The starting design is a 90-residue helical minibinder that lies with its second helix against Immunity protein 74 from Pseudomonadota.

Target sequence, possibly one domain of the protein: MARRGVGVEVEITEGAIRVRSAGRVLTIANAPPPPDVEEDIDFYVLLDEIAHWDAPDDDQEIEVAELQKILEAIERQVEKHGLNIVFE

Starting design: SLEEKRRMLEGMIAFLRRILREVEADPAPKLSSSTIINIYILKRYAQTSRVSDEELRRLLEEIVELAIEIFRLYKEKRREARRERRRRRQ

Folding the sequences together gives this model.
Amino acid sequence: MARRGVGVEVEITEGAIRVRSAGRVLTIANAPPPPDVEEDIDFYVLLDEIAHWDAPDDDQEIEVAELQKILEAIERQVEKHGLNIVFE
Amino acid sequence: SLEEKRRMLEGMIAFLRRILREVEADPAPKLSSSTIINIYILKRYAQTSRVSDEELRRLLEEIVELAIEIFRLYKEKRREARRERRRRRQ
């Protein structure tokens, strides 16, 4: 496989999305859906909870340009795997 | 240049105002993930931007206020839509 360029790595599991970028890690928890869930939601993301990197870099806010790349990468991985993701 | 940045911020405001009107007009709005992400990114951009010009600061503040109002109204209407659907199925 050809070596990928510098970027954002995304791994999706049932309980979490783990993102790796430039030596820092971000873990996005699959939030519990609202009680009247409309349909099959595989992953429920609360955007307001995505503000800081995981420890030990948790004192750093995620820069806007990198946050944009992260969210786009998550969307691409979700589409690739046919998952239904909801952002709120 | 200041003029280019002003135009860019005004474009962001126009986009957000259009979305707010769409959400206001629809009793059960459903925004795409891409749209929701874009609104959130604009909010974060405006919150972290540093400018000395007073007019640009006001535009940034308006971007944040618009994004907050869109999310507040959207969440409220999505919640009501879920309650309405549940009532129909009982």

Every structure and binding outcome here is computed, with nothing measured at the bench.

Binder Ile37, Tyr40 and Ile41 cover a largely hydrophobic patch formed by target Leu47, Leu67, Leu71 and Phe87, with binder Ser33 and Ile36 also touching Phe87. Farther along, binder Lys43 pairs with target Asp48, and binder Arg44 hydrogen-bonds to the backbone of target Ile50 and Ile62. Arginines on the binder's third helix reach the acidic loop around target Asp36 and Glu38.

The first mutant, I37K, brings a large predicted loss. Binder Ile37 rests against target Leu71, Glu75 and Phe87. Lysine keeps Leu71 and forms a salt bridge with Glu75, but gives up Phe87, and binder Ser33 and Ser34 lose their contacts too. The charge pair seems a poor trade for hydrophobic packing.

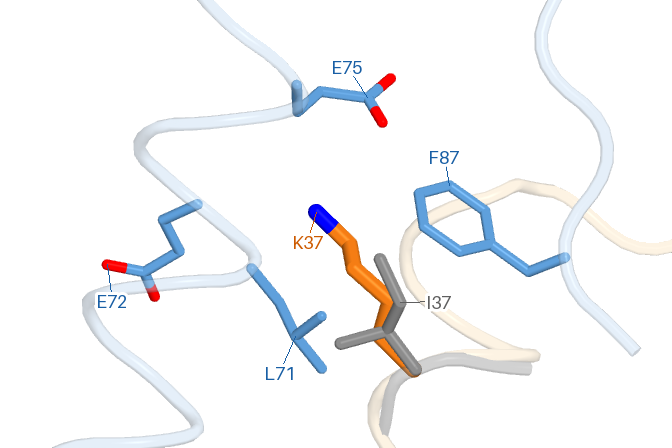
I37K beside target Leu71, Glu75 and Phe87, with the old side chain gray, the new one orange and target residues blue. Each close-up shows one of several predicted models, with close polar atoms joined by dashes; the text goes by what most predictions agree on, which may be fewer bonds.

With I41M, predicted affinity decreases. Methionine keeps isoleucine's contacts with target Leu67 and Gln68 and reaches Val64 as well, but the hydrogen bond between binder Ser34 and target Glu75 disappears. The longer, more flexible side chain may seat the helix less well. The starting design stays in place.

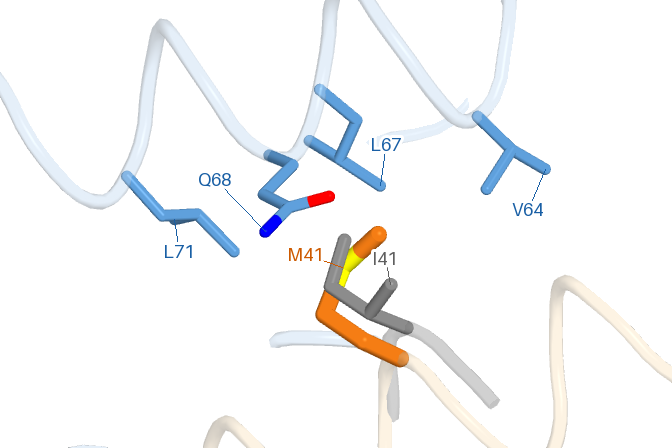
I41M among target Val64, Leu67, Gln68 and Leu71.

D26S+S33L is a better predicted binder and becomes the best design so far. Where binder Ser33 touches only target Phe87, leucine also meets Glu75 and Ile85, extending the nonpolar face of the second helix. Binder position 26, in a loop, makes no lasting contact as either residue. Leucine is the likelier contributor, though the swaps are not tested apart.

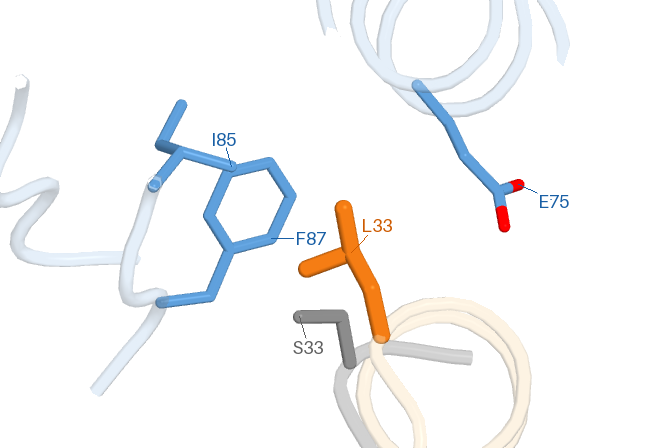
S33L with target Glu75, Ile85 and Phe87.

I41M is tried on this new background, and predicted affinity decreases sharply. Methionine again adds target Val64, which binder Thr48 now touches too, but binder Arg44 loses its hydrogen bond to the backbone of target Ile50. In both backgrounds the extra reach comes with a lost hydrogen bond elsewhere, suggesting a disturbed fit.

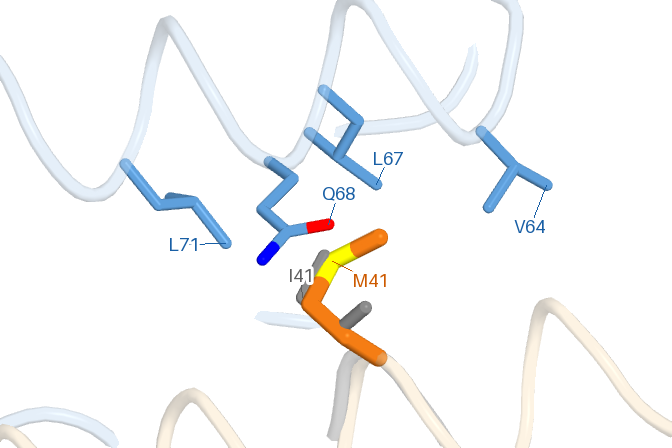
I41M in the D26S+S33L design, with target Val64, Leu67, Gln68 and Leu71.

Y45A leaves predicted affinity about the same and is not kept. Binder Tyr45 only grazes target Val64, as does alanine, so the ring appears to add little at this edge of the interface.

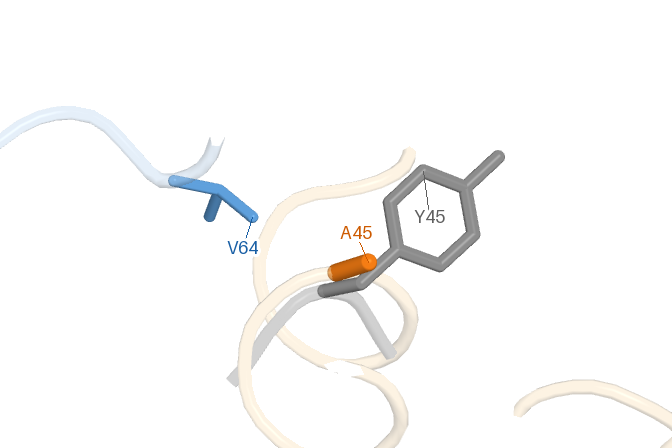
Y45A next to target Val64.

I36K makes a far poorer predicted binder. Binder Ile36 has only glancing contact with target Leu47 and Phe87, and lysine gains a hydrogen bond to the Phe87 backbone, so the contacts do not explain the result. One possibility is the cost of drawing a charge out of water beside the hydrophobic patch.

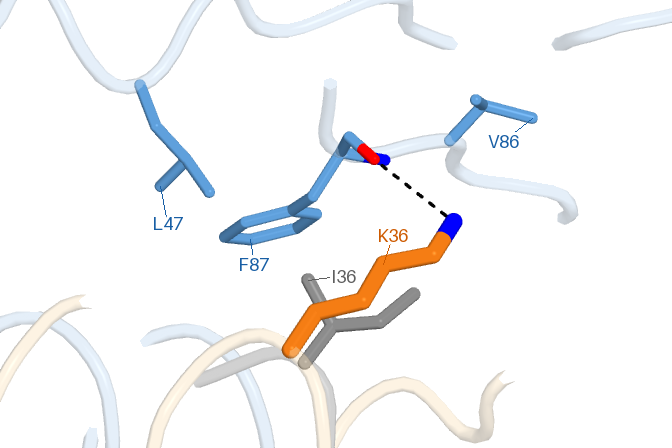
I36K near target Leu47, Val86 and Phe87.

The K43H mutant gives a predicted loss. Binder Lys43 forms a salt bridge with target Asp48, whereas histidine, shorter and mostly uncharged, finds no stable partner. Nearby, binder Tyr40 gains target Leu71 while binder Ile37 loses target Phe87. The missing charge pair is the simplest explanation, and lysine stays.

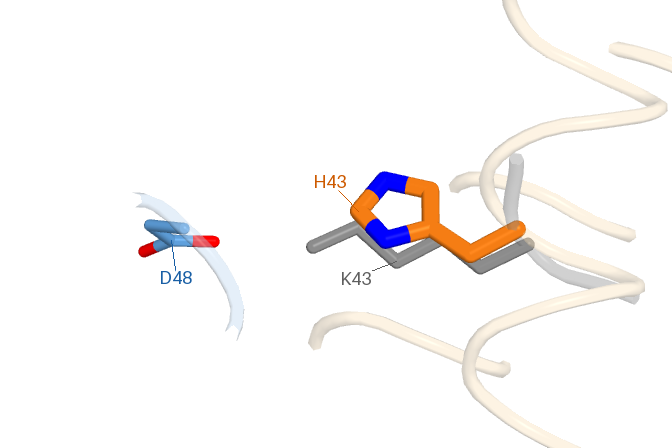
K43H opposite target Asp48.

With K30F+T48V, predicted affinity increases, and both swaps are carried forward. Binder Lys30, paired with target Glu39 in the starting design, has no persistent contact by this stage, and neither does phenylalanine. At binder position 48, threonine and valine both just brush target Val64. Both swaps add hydrophobicity, but the contacts offer no explanation and neither swap can be credited alone.

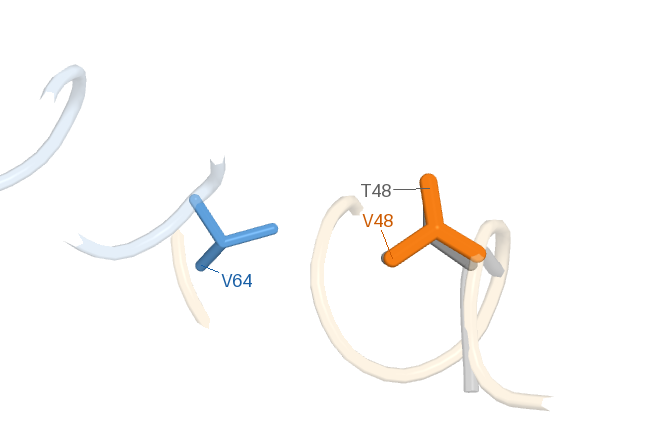
T48V beside target Val64.

R79L+R83G produces no clear predicted change and is set aside. Both arginines, on the binder's third helix, only skim target Asp36, and their replacements make no regular contact. Binder Arg82 also loses a salt bridge to that aspartate, which suggests that individual charge pairs at this loop count for little.

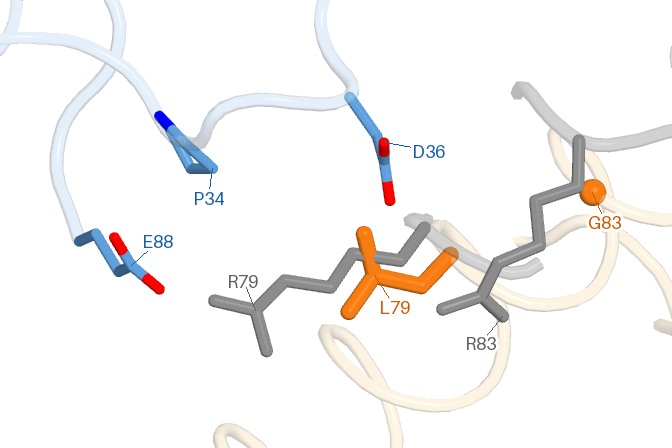
R79L+R83G with target Pro34, Asp36 and Glu88.

For I41H+K43I, the predicted loss is large. The swaps replace binder Ile41, which sits against target Leu67 and Gln68, and binder Lys43, the partner of target Asp48. The mutant cannot be placed reliably on the target, so its new contacts are unknown. Either a polar ring in the hydrophobic patch or the missing charge could be responsible, or both.

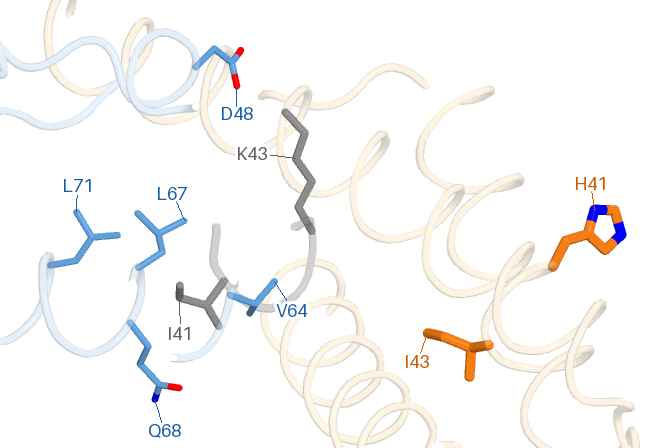
I41H+K43I laid onto the earlier design's pose, with target Asp48, Val64, Leu67, Gln68 and Leu71.

Y40H yields a predicted gain and joins the best design so far. Binder Tyr40 contacts target Leu47 and Leu67 and hydrogen-bonds to the Leu47 backbone. Histidine keeps only the packing against Leu47, while binder Arg44 picks up target Val64. Those reduced contacts at position 40 do not readily explain a gain, though a smaller ring may let the helix settle more comfortably.

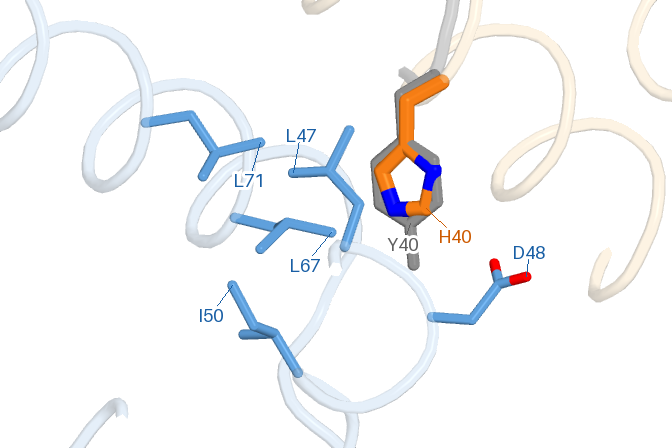
Y40H among target Leu47, Asp48, Ile50, Leu67 and Leu71.

Predicted affinity holds roughly level with R79E+R89Y, which is not adopted. Binder Arg79 by now forms a salt bridge with target Asp36, and glutamate abandons it. Tyrosine drops the faint contact of binder Arg89 with target Glu38, while elsewhere binder Leu33 regains target Ile85, a contact that comes and goes. Even a charge reversal seems tolerable here, perhaps because water screens exposed charges.

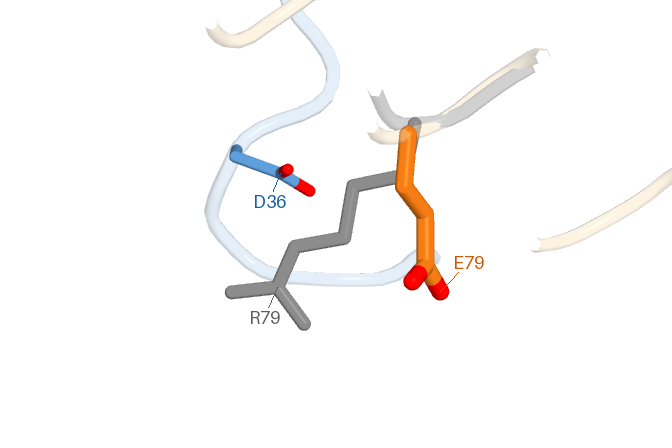
R79E near target Asp36.

R44Y+R89Y is neither a better nor a poorer predicted binder, so both arginines stay. Binder Arg44 hydrogen-bonds to the backbone of target Ile50 and lies against Val64 and Leu67. Tyrosine keeps that packing, adds target Ala51 and Ile62, and bonds to the Ile62 backbone instead. Binder Tyr89 again has no partner. Position 44 appears to accept either way of combining a nonpolar surface with a hydrogen-bonding tip.

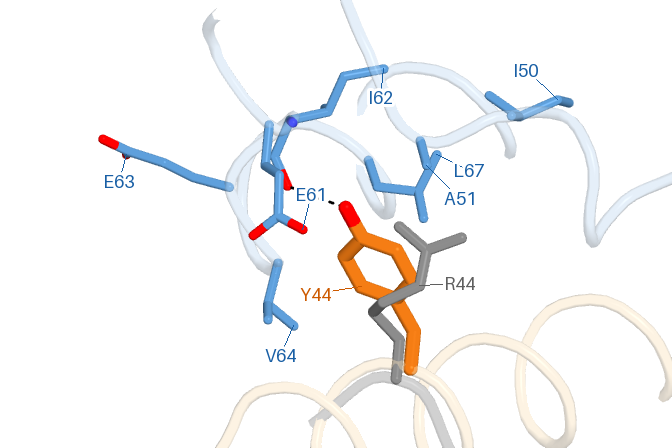
R44Y with target Ile50, Ala51, Ile62, Val64 and Leu67.

I41N causes a steep decrease in predicted affinity. Isoleucine's packing against target Leu67 and Gln68 gives way to a model with no dependable binding position. Asparagine is polar and less inclined to form a helix. Taken with the methionine and histidine mutants, this suggests that binder position 41 needs both isoleucine's nonpolar character and its compact shape.

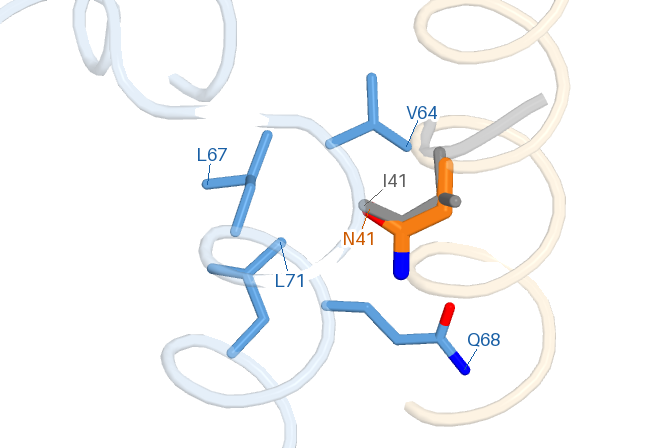
I41N beside target Val64, Leu67, Gln68 and Leu71.

I37Y+R82K is a much poorer predicted binder. Beforehand, binder Ile37 fits against target Leu71, Glu75 and Phe87, and binder Arg82 engages target Asp36 and Val37. Afterward, the pose is too uncertain to read. Crowding by tyrosine is the likelier cause, since lysine preserves the charge at position 82, but neither swap is isolated.

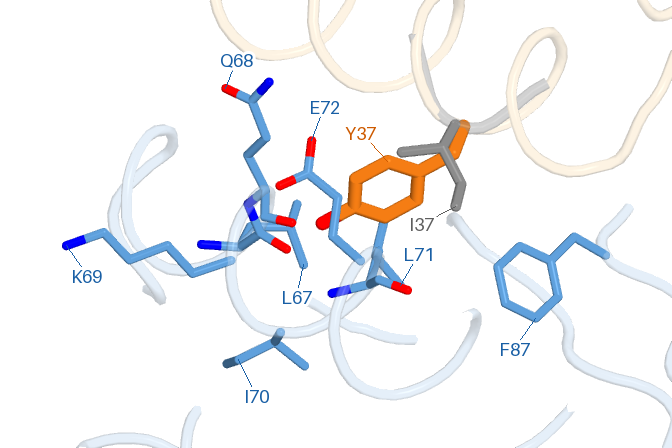
I37Y laid onto the earlier design's pose, with target Leu67, Gln68, Leu71, Glu72 and Phe87.

With L33Y, predicted affinity decreases, and leucine is retained. Tyrosine keeps leucine's contacts with target Glu75 and Phe87, and adds packing and a backbone hydrogen bond at Ile85. However, binder Ile37 loses target Phe87, so the larger ring may make its contacts at its neighbor's expense.

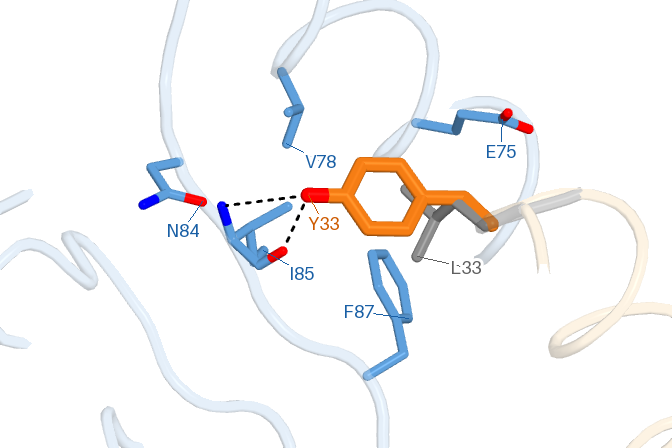
L33Y among target Glu75, Val78, Asn84, Ile85 and Phe87.

The best design overall carries D26S+K30F+S33L+Y40H+T48V. It is a far better predicted binder than the starting design, and its interface is modelled with confidence.

Final design: SLEEKRRMLEGMIAFLRRILREVEASPAPFLSLSTIINIHILKRYAQVSRVSDEELRRLLEEIVELAIEIFRLYKEKRREARRERRRRRQ

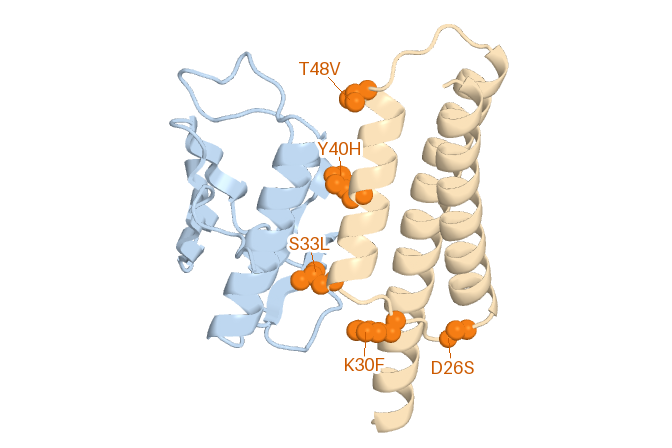
The final complex, with the target pale blue, the binder pale orange and side chains that differ from the start as orange spheres.

Against this target, the predictions favor a helix that lays branched, nonpolar side chains across target Leu67, Leu71 and Phe87: leucine at binder position 33 and isoleucine at 37 and 41. Around that core, they favor histidine over tyrosine at binder position 40, against target Leu47, and lysine at 43 to pair with target Asp48. Binder position 44 can be arginine or tyrosine, each of which packs while hydrogen-bonding to the target backbone. Binder position 45 and the third-helix arginines at 79, 83 and 89 appear more forgiving.

The predictions argue against lysine at binder positions 36 and 37, a polar residue or methionine at 41, and removing the charge at 43. They also disfavor tyrosine at 33 and probably at 37. On this surface, an added contact is seldom worth disturbing the fit of the hydrophobic core.